# Nanobody mutants against a putative nucleotidyltransferase from Sulfurisoma sediminicola

Target sequence: MQARPAAPMLPVTDQRSIASLLRPLLRQASAELILFGSGAGGDARLASDVDIAVRAAQPLPPDLLAAARQSLEDSNVPFNVDLLDYATLSDELKQAIDREGIAWPV

Starting nanobody, numbered sequentially like the target: QVQLQESGGGLVQAGGSLRLSCKASGITVPPYAMTWYRQAPGKERELVALILSGGVTYTVDSVKGRFTISRDNVQNTVYLEMNNLKPEDTAVYYCNAEFLGDEDDYWGQGTQVTVSS

Predicted starting complex, target first:
Amino acid sequence: MQARPAAPMLPVTDQRSIASLLRPLLRQASAELILFGSGAGGDARLASDVDIAVRAAQPLPPDLLAAARQSLEDSNVPFNVDLLDYATLSDELKQAIDREGIAWPV
Amino acid sequence: QVQLQESGGGLVQAGGSLRLSCKASGITVPPYAMTWYRQAPGKERELVALILSGGVTYTVDSVKGRFTISRDNVQNTVYLEMNNLKPEDTAVYYCNAEFLGDEDDYWGQGTQVTVSS
Repeated sequence: MQARPAAPMLPVTDQRSIASLLRPLLRQASAELILFGSGAGGDARLASDVDIAVRAAQPLPPDLLAAARQSLEDSNVPFNVDLLDYATLSDELKQAIDREGIAWPV
Repeated sequence: QVQLQESGGGLVQAGGSLRLSCKASGITVPPYAMTWYRQAPGKERELVALILSGGVTYTVDSVKGRFTISRDNVQNTVYLEMNNLKPEDTAVYYCNAEFLGDEDDYWGQGTQVTVSS
């Protein structure tokens, strides 16, 4: 396969910024963040710049996920983040994330 | 030295209201994420509500619609407005301040809220 731009193009400083923004919301969920490839989400052909799954022991409350998305939208992060709850994804997408995703803790 | 001082707790009848305050010194409330936790006897500390540095708020389902978090940056204070209190809200309430991946966070000493039936 050709190079995937999302994983190599998310520097450690951006990873830290995203984790720091989300940590107050997610610290009790013992969640991790997983960067995965664009186009794997089954969306329209114009996916977001950065796809990130949140993997926790249980599905995230919908309003917690909404607050997390809003925190990212209000931030200085210079790209769009499509934030997804891993627990709610299809088995096919979970397998792709498990195989090829790049995870870091919150 | 950083200090968080909670106040406003006390004994209240079910259905009543209290307003908790968390006064910060040694830091300014922005850019910190400010969180109210509570801990009932024999239970683990649990998140109640938070306000992020940018102003986004989150409140757990068990108190949604009854509790509201807010802040006053001039007074360097975070509030928890608690309405329609129930006996299960009885706990020590703690204020926490957390900054951008900081290994340290700051905690207040707690204020007791007791809700009688």

Every structure and binding outcome described here is computed, not measured.

## G54S

The predicted change in binding for G54S is a large decrease from the parent, the best design so far. Gly54 in CDR2 has no steady target contact, and the mutant has no reliable pose. Contacts do not explain this, though the loop may need glycine's backbone freedom.

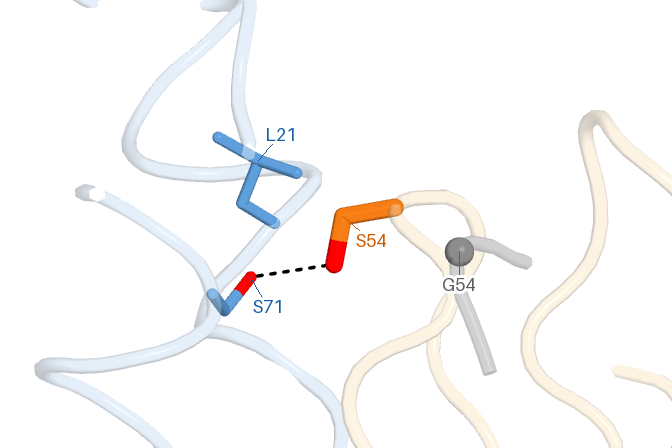
G54S near target Leu21 and Ser71, with the old side chain gray, the new one orange and target residues blue. Dashes in these pictures mark polar contacts in a single prediction; the description keeps to bonds found in a majority of the models.

## D102S

Against the target, D102S makes for a far worse predicted binder. Asp102 in CDR3 makes no consistent contact, yet with serine the model cannot place the nanobody reliably. The contacts offer no explanation, and the parent stays.

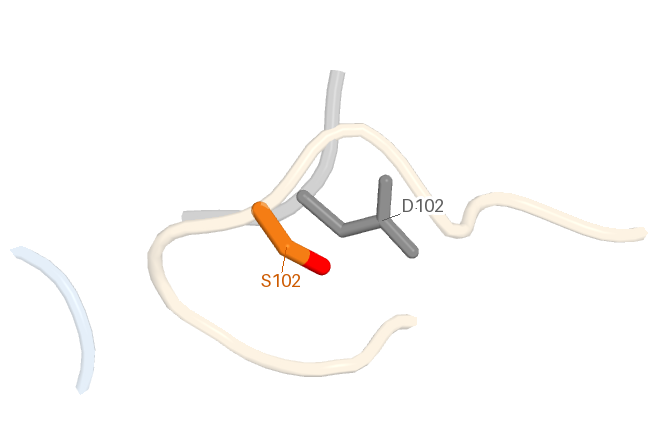
D102S overlaid on the parent's pose, with no target residue close enough to draw.

## L50W and G101L

This variant of the parent is predicted to bind much more weakly. Leu50 in CDR2 packs against target Pro24 and Leu25, and Gly101 in CDR3 makes a backbone hydrogen bond with target Ser20. The mutant's placement is uncertain. Either larger side chain could crowd the interface.

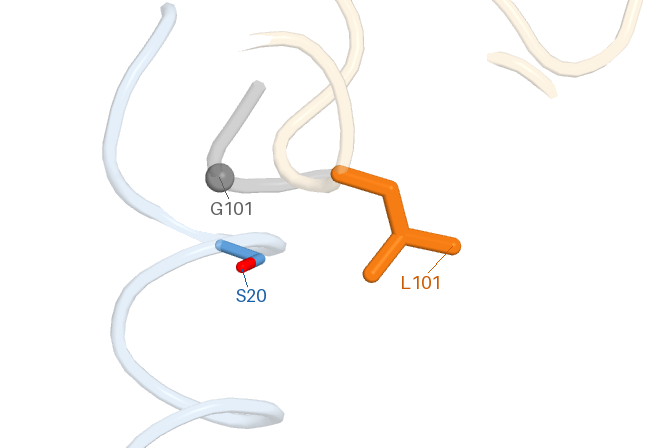
G101L beside target Ser20, overlaid on the parent's pose.

## L52D and Y58N

Predicted binding falls sharply with L52D and Y58N. In CDR2, Leu52 rests on target Pro24, and Tyr58 lies against target Leu25, Asp63 and Leu64. No dependable pose emerges. Both swaps put small polar groups on a largely nonpolar surface, so either could be responsible.

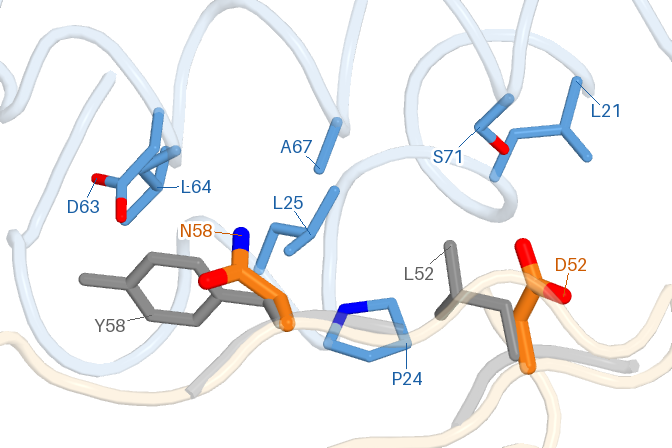
L52D and Y58N on the parent's pose, near target Leu21, Pro24, Leu25, Asp63 and Leu64.

## Y58L

Y58L makes for a far worse binder in the prediction, and no clear pose survives. Leucine is hydrophobic but probably cannot replace the broad ring that spans target Leu25, Asp63 and Leu64.

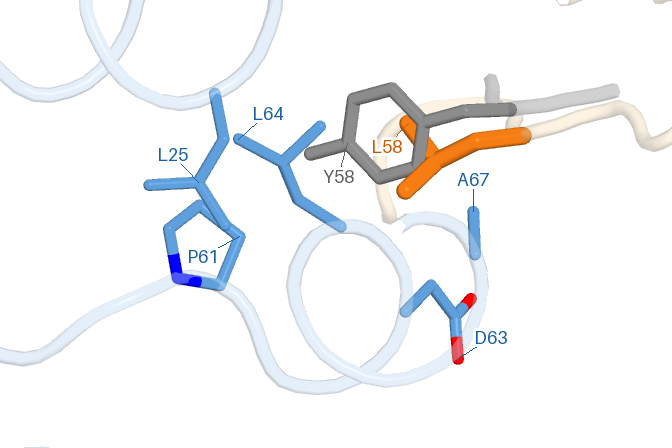
Y58L among target Leu25, Pro61, Asp63, Leu64 and Ala67.

## L52V and V56W

Relative to the parent, this mutant is a much weaker predicted binder. Valine shortens the side chain on target Pro24, while tryptophan greatly enlarges CDR2 residue 56, which sits on target Ala67 and Gln70. The pose is unresolved, and lost packing cannot be separated from possible crowding.

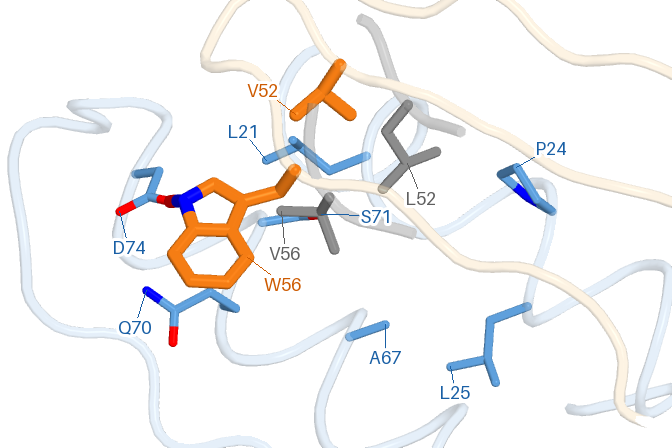
L52V and V56W near target Pro24, Ala67, Gln70 and Ser71.

## L52E

The computed effect of L52E is a large drop in binding, with no trustworthy pose. Glutamate puts a charge where leucine meets target Pro24, whose ring cannot compensate for it. Losing leucine's close nonpolar fit is a plausible cause.

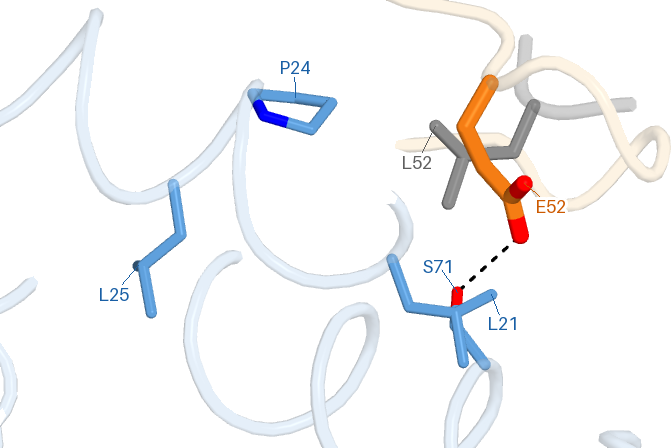
L52E near target Leu21, Pro24, Leu25 and Ser71.

## A33L and L100I

Together, A33L and L100I make for a far worse modelled binder. Ala33 in CDR1 packs against target Pro24, and Leu100 in CDR3 against target Ser20. The mutant finds no settled position. Added bulk at 33 or altered branching at 100 could spoil the fit.

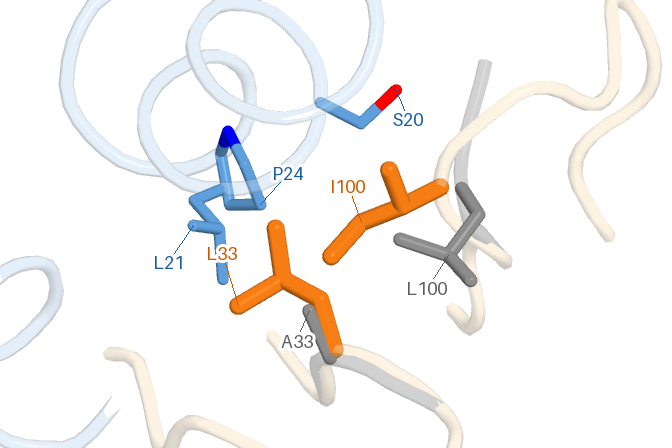
A33L and L100I on the parent's pose, near target Ser20, Leu21 and Pro24.

## E98D and L100I

This variant is expected to bind much more weakly than the parent, and its pose is uncertain. Glu98 in CDR3 lies against target Arg23 and forms salt bridges with it and target Arg27. Aspartate keeps the charge but may lack the reach, although L100I, beside target Ser20, clouds the reading.

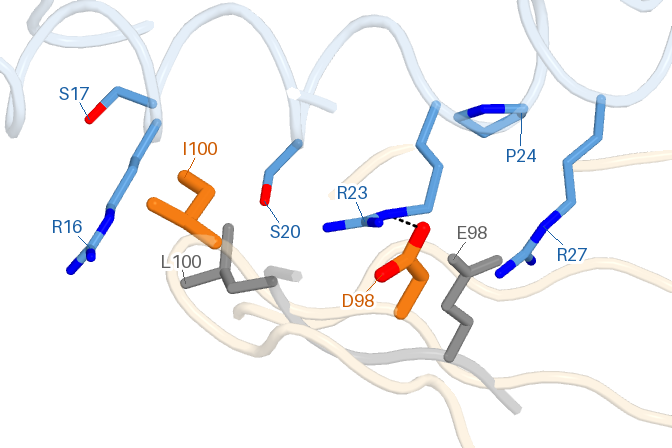
E98D and L100I near target Ser20, Arg23, Pro24 and Arg27.

## L50R and L100G

Modelled binding decreases steeply with L50R and L100G. Arginine brings charge to the contact with target Pro24 and Leu25, and glycine removes the side chain resting on target Ser20. With no reliable pose, both remain suspects.

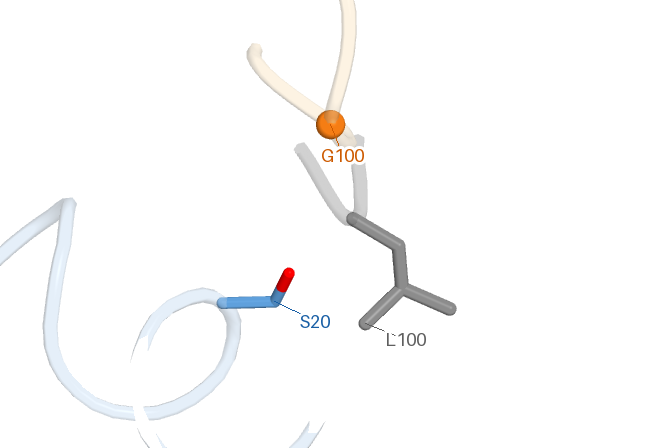
L100G beside target Ser20, overlaid on the parent's pose.

## E98W and L100I

Against the target, this pair makes for a far worse predicted binder, without a credible pose. Tryptophan cannot form Glu98's salt bridges to target Arg23 and Arg27. However, every mutant carrying L100I has fared badly, so that swap could also account for the loss.

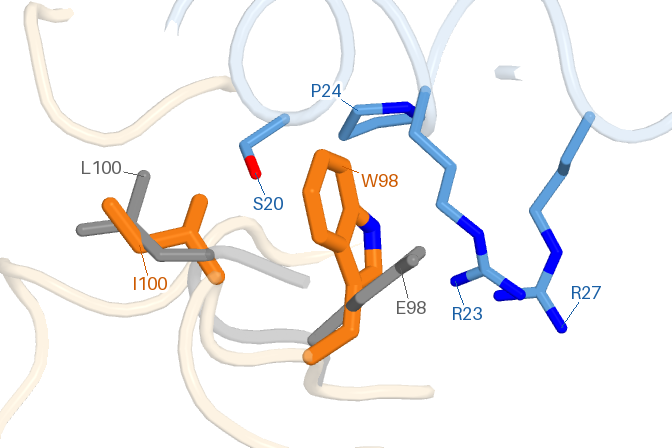
E98W and L100I on the parent's pose, near target Ser20, Arg23, Pro24 and Arg27.

## Y58V and D105E

Compared with the parent, this mutant is a much weaker computed binder. Valine removes the ring covering target Leu25, Asp63 and Leu64, and glutamate lengthens CDR3 Asp105, a salt-bridge partner of target Arg27. The pose is undetermined. Y58L suggests that losing the ring could suffice, leaving D105E's effect unknown.

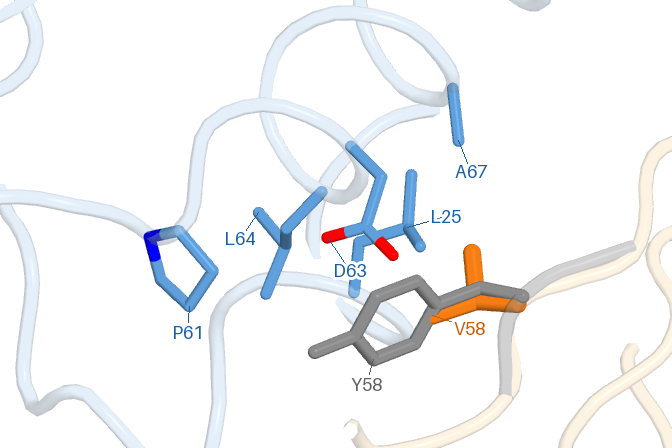
Y58V on the parent's pose, near target Leu25, Asp63 and Leu64.

## L52I

The predicted change for L52I is a large decrease in binding, with no dependable pose. Isoleucine matches leucine's size and hydrophobicity but branches closer to the backbone. The site against target Pro24 therefore seems to need leucine's particular shape. The starting design remains the parent.

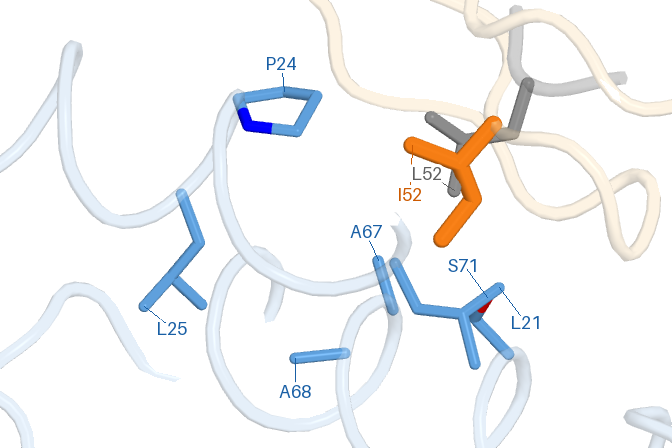
L52I near target Leu21, Pro24, Leu25, Ala67 and Ser71.

## V56I and T57I

V56I and T57I make for a better predicted binder. Ile56 keeps valine's packing on target Ala67 and Gln70 and also reaches target Ser71. Next door in CDR2, Thr57 only grazes target Ala67, and Ile57 has no steady contact. The added packing may explain the gain, but neither swap is tested alone. Both carry into the new parent.

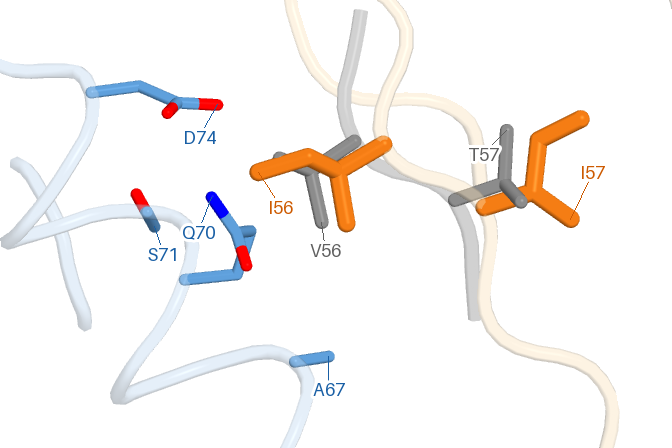
V56I and T57I near target Ala67, Gln70, Ser71 and Asp74.

## N96E

As a variant of this parent, N96E is predicted to bind much more strongly. Asn96 in CDR3 just brushes target Arg27, whereas Glu96 forms a salt bridge with it, probably helped by its extra length as well as its charge.

Elsewhere, CDR1 Tyr32 gains a hydrogen bond to the backbone of target Leu21 and packs against that residue and target Pro24. Binder Glu98 loses its packing on target Arg23. The improvement may thus reflect both the new charge pair and better seating of CDR1. This mutant becomes the parent.

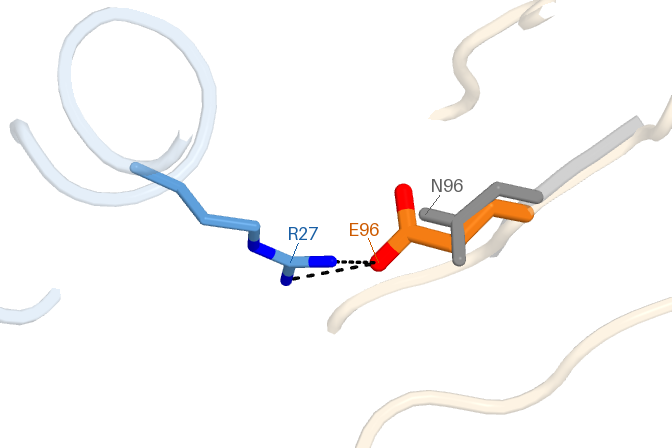
N96E beside target Arg27.

## Y58S

Computed binding drops greatly with Y58S. Serine only skims target Leu25 and Leu64 and no longer packs on target Asp63. The pose shifts, breaking the backbone hydrogen bonds from framework Leu47 to target Gln28 and from binder Gly101 to target Ser20. The tyrosine ring appears to help position the whole nanobody.

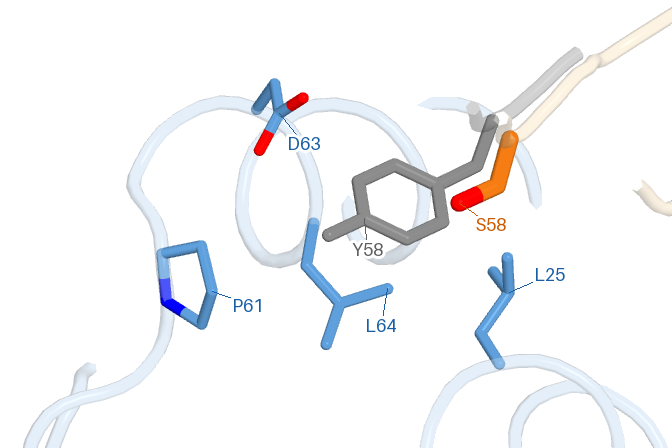
Y58S near target Leu25, Pro61, Asp63 and Leu64.

## I56L and E98S

These swaps make for a far worse binder in the model, with no clear pose. Leucine reshapes the side chain on target Ala67, Gln70 and Ser71. Serine removes the glutamate that, in this parent, packs on target Pro24 and pairs with target Arg27. Either could cause the loss.

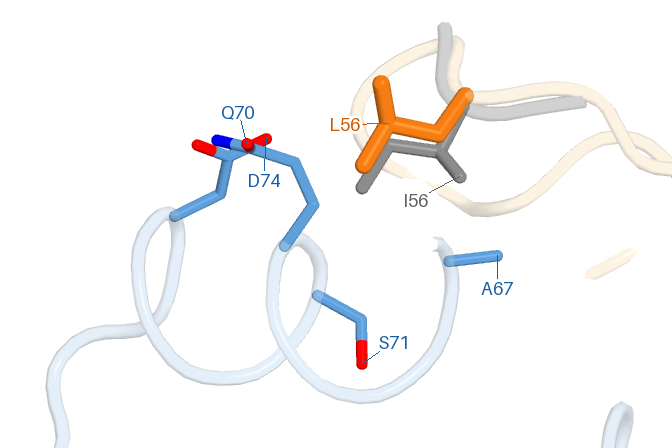
I56L on the parent's pose, near target Ala67, Gln70, Ser71 and Asp74.

## D105H

As a variant of the parent, D105H is a much weaker predicted binder. Asp105 packs against target Arg27 and forms a salt bridge with it, while the largely neutral histidine makes only glancing contact. Binder Tyr32 also loses its hold on target Leu21 and Pro24. New packing of binder Leu52 on target Leu25, and of binder Leu100 on target Pro24, apparently cannot compensate. The parent stays.

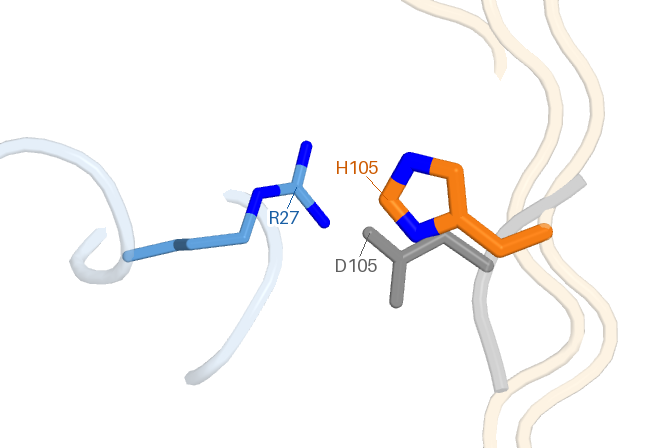
D105H beside target Arg27.

## The best design and what the target favors

The best design carries V56I, T57I and N96E. Its interface is modelled with confidence, and it is predicted to bind far better than the start.

Final sequence: QVQLQESGGGLVQAGGSLRLSCKASGITVPPYAMTWYRQAPGKERELVALILSGGIIYTVDSVKGRFTISRDNVQNTVYLEMNNLKPEDTAVYYCEAEFLGDEDDYWGQGTQVTVSS

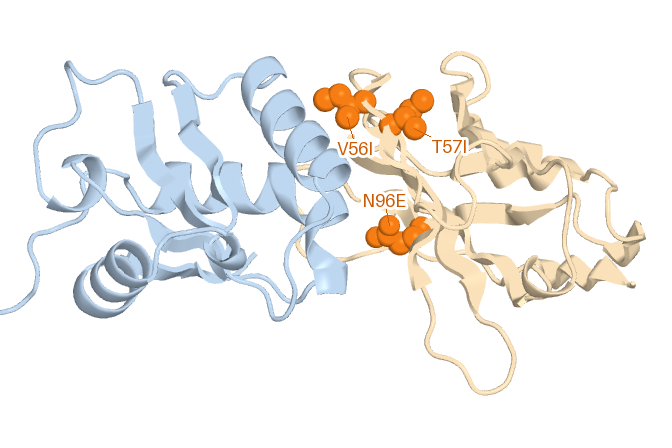
The final complex, with the target pale blue, the nanobody pale orange and side chains that differ from the start as orange spheres.

The predictions favor acidic side chains around Arg27 on the target helix, supplied by binder Glu96, Glu98 and Asp105. Single swaps support 96 and 105, while 98 is only changed alongside other positions.

They also favor closely fitted nonpolar packing. Binder Tyr32, Ala33, Leu50 and Leu52 surround target Pro24, and Tyr58 spans target Leu25, Asp63 and Leu64. Leucine at 52 and tyrosine at 58 outperform every replacement tried. Isoleucine at 56 appears to suit target Ala67, Gln70 and Ser71, though its benefit is not separated from that of Ile57.

Around this core, binder Leu100 covers target Ser20 and Leu21, and backbone hydrogen bonds link binder Gly101 to target Ser20 and framework Arg45 and Leu47 to target Gln28. Framework Lys64 pairs with target Asp63, despite the like charge of binder Asp61 nearby.

The predictions argue against shrinking binder residue 58, charging or reshaping 52, and removing acid beside target Arg27. They also favor keeping binder Gly54 and Asp102, where serine is costly even though neither starting residue has a steady target contact.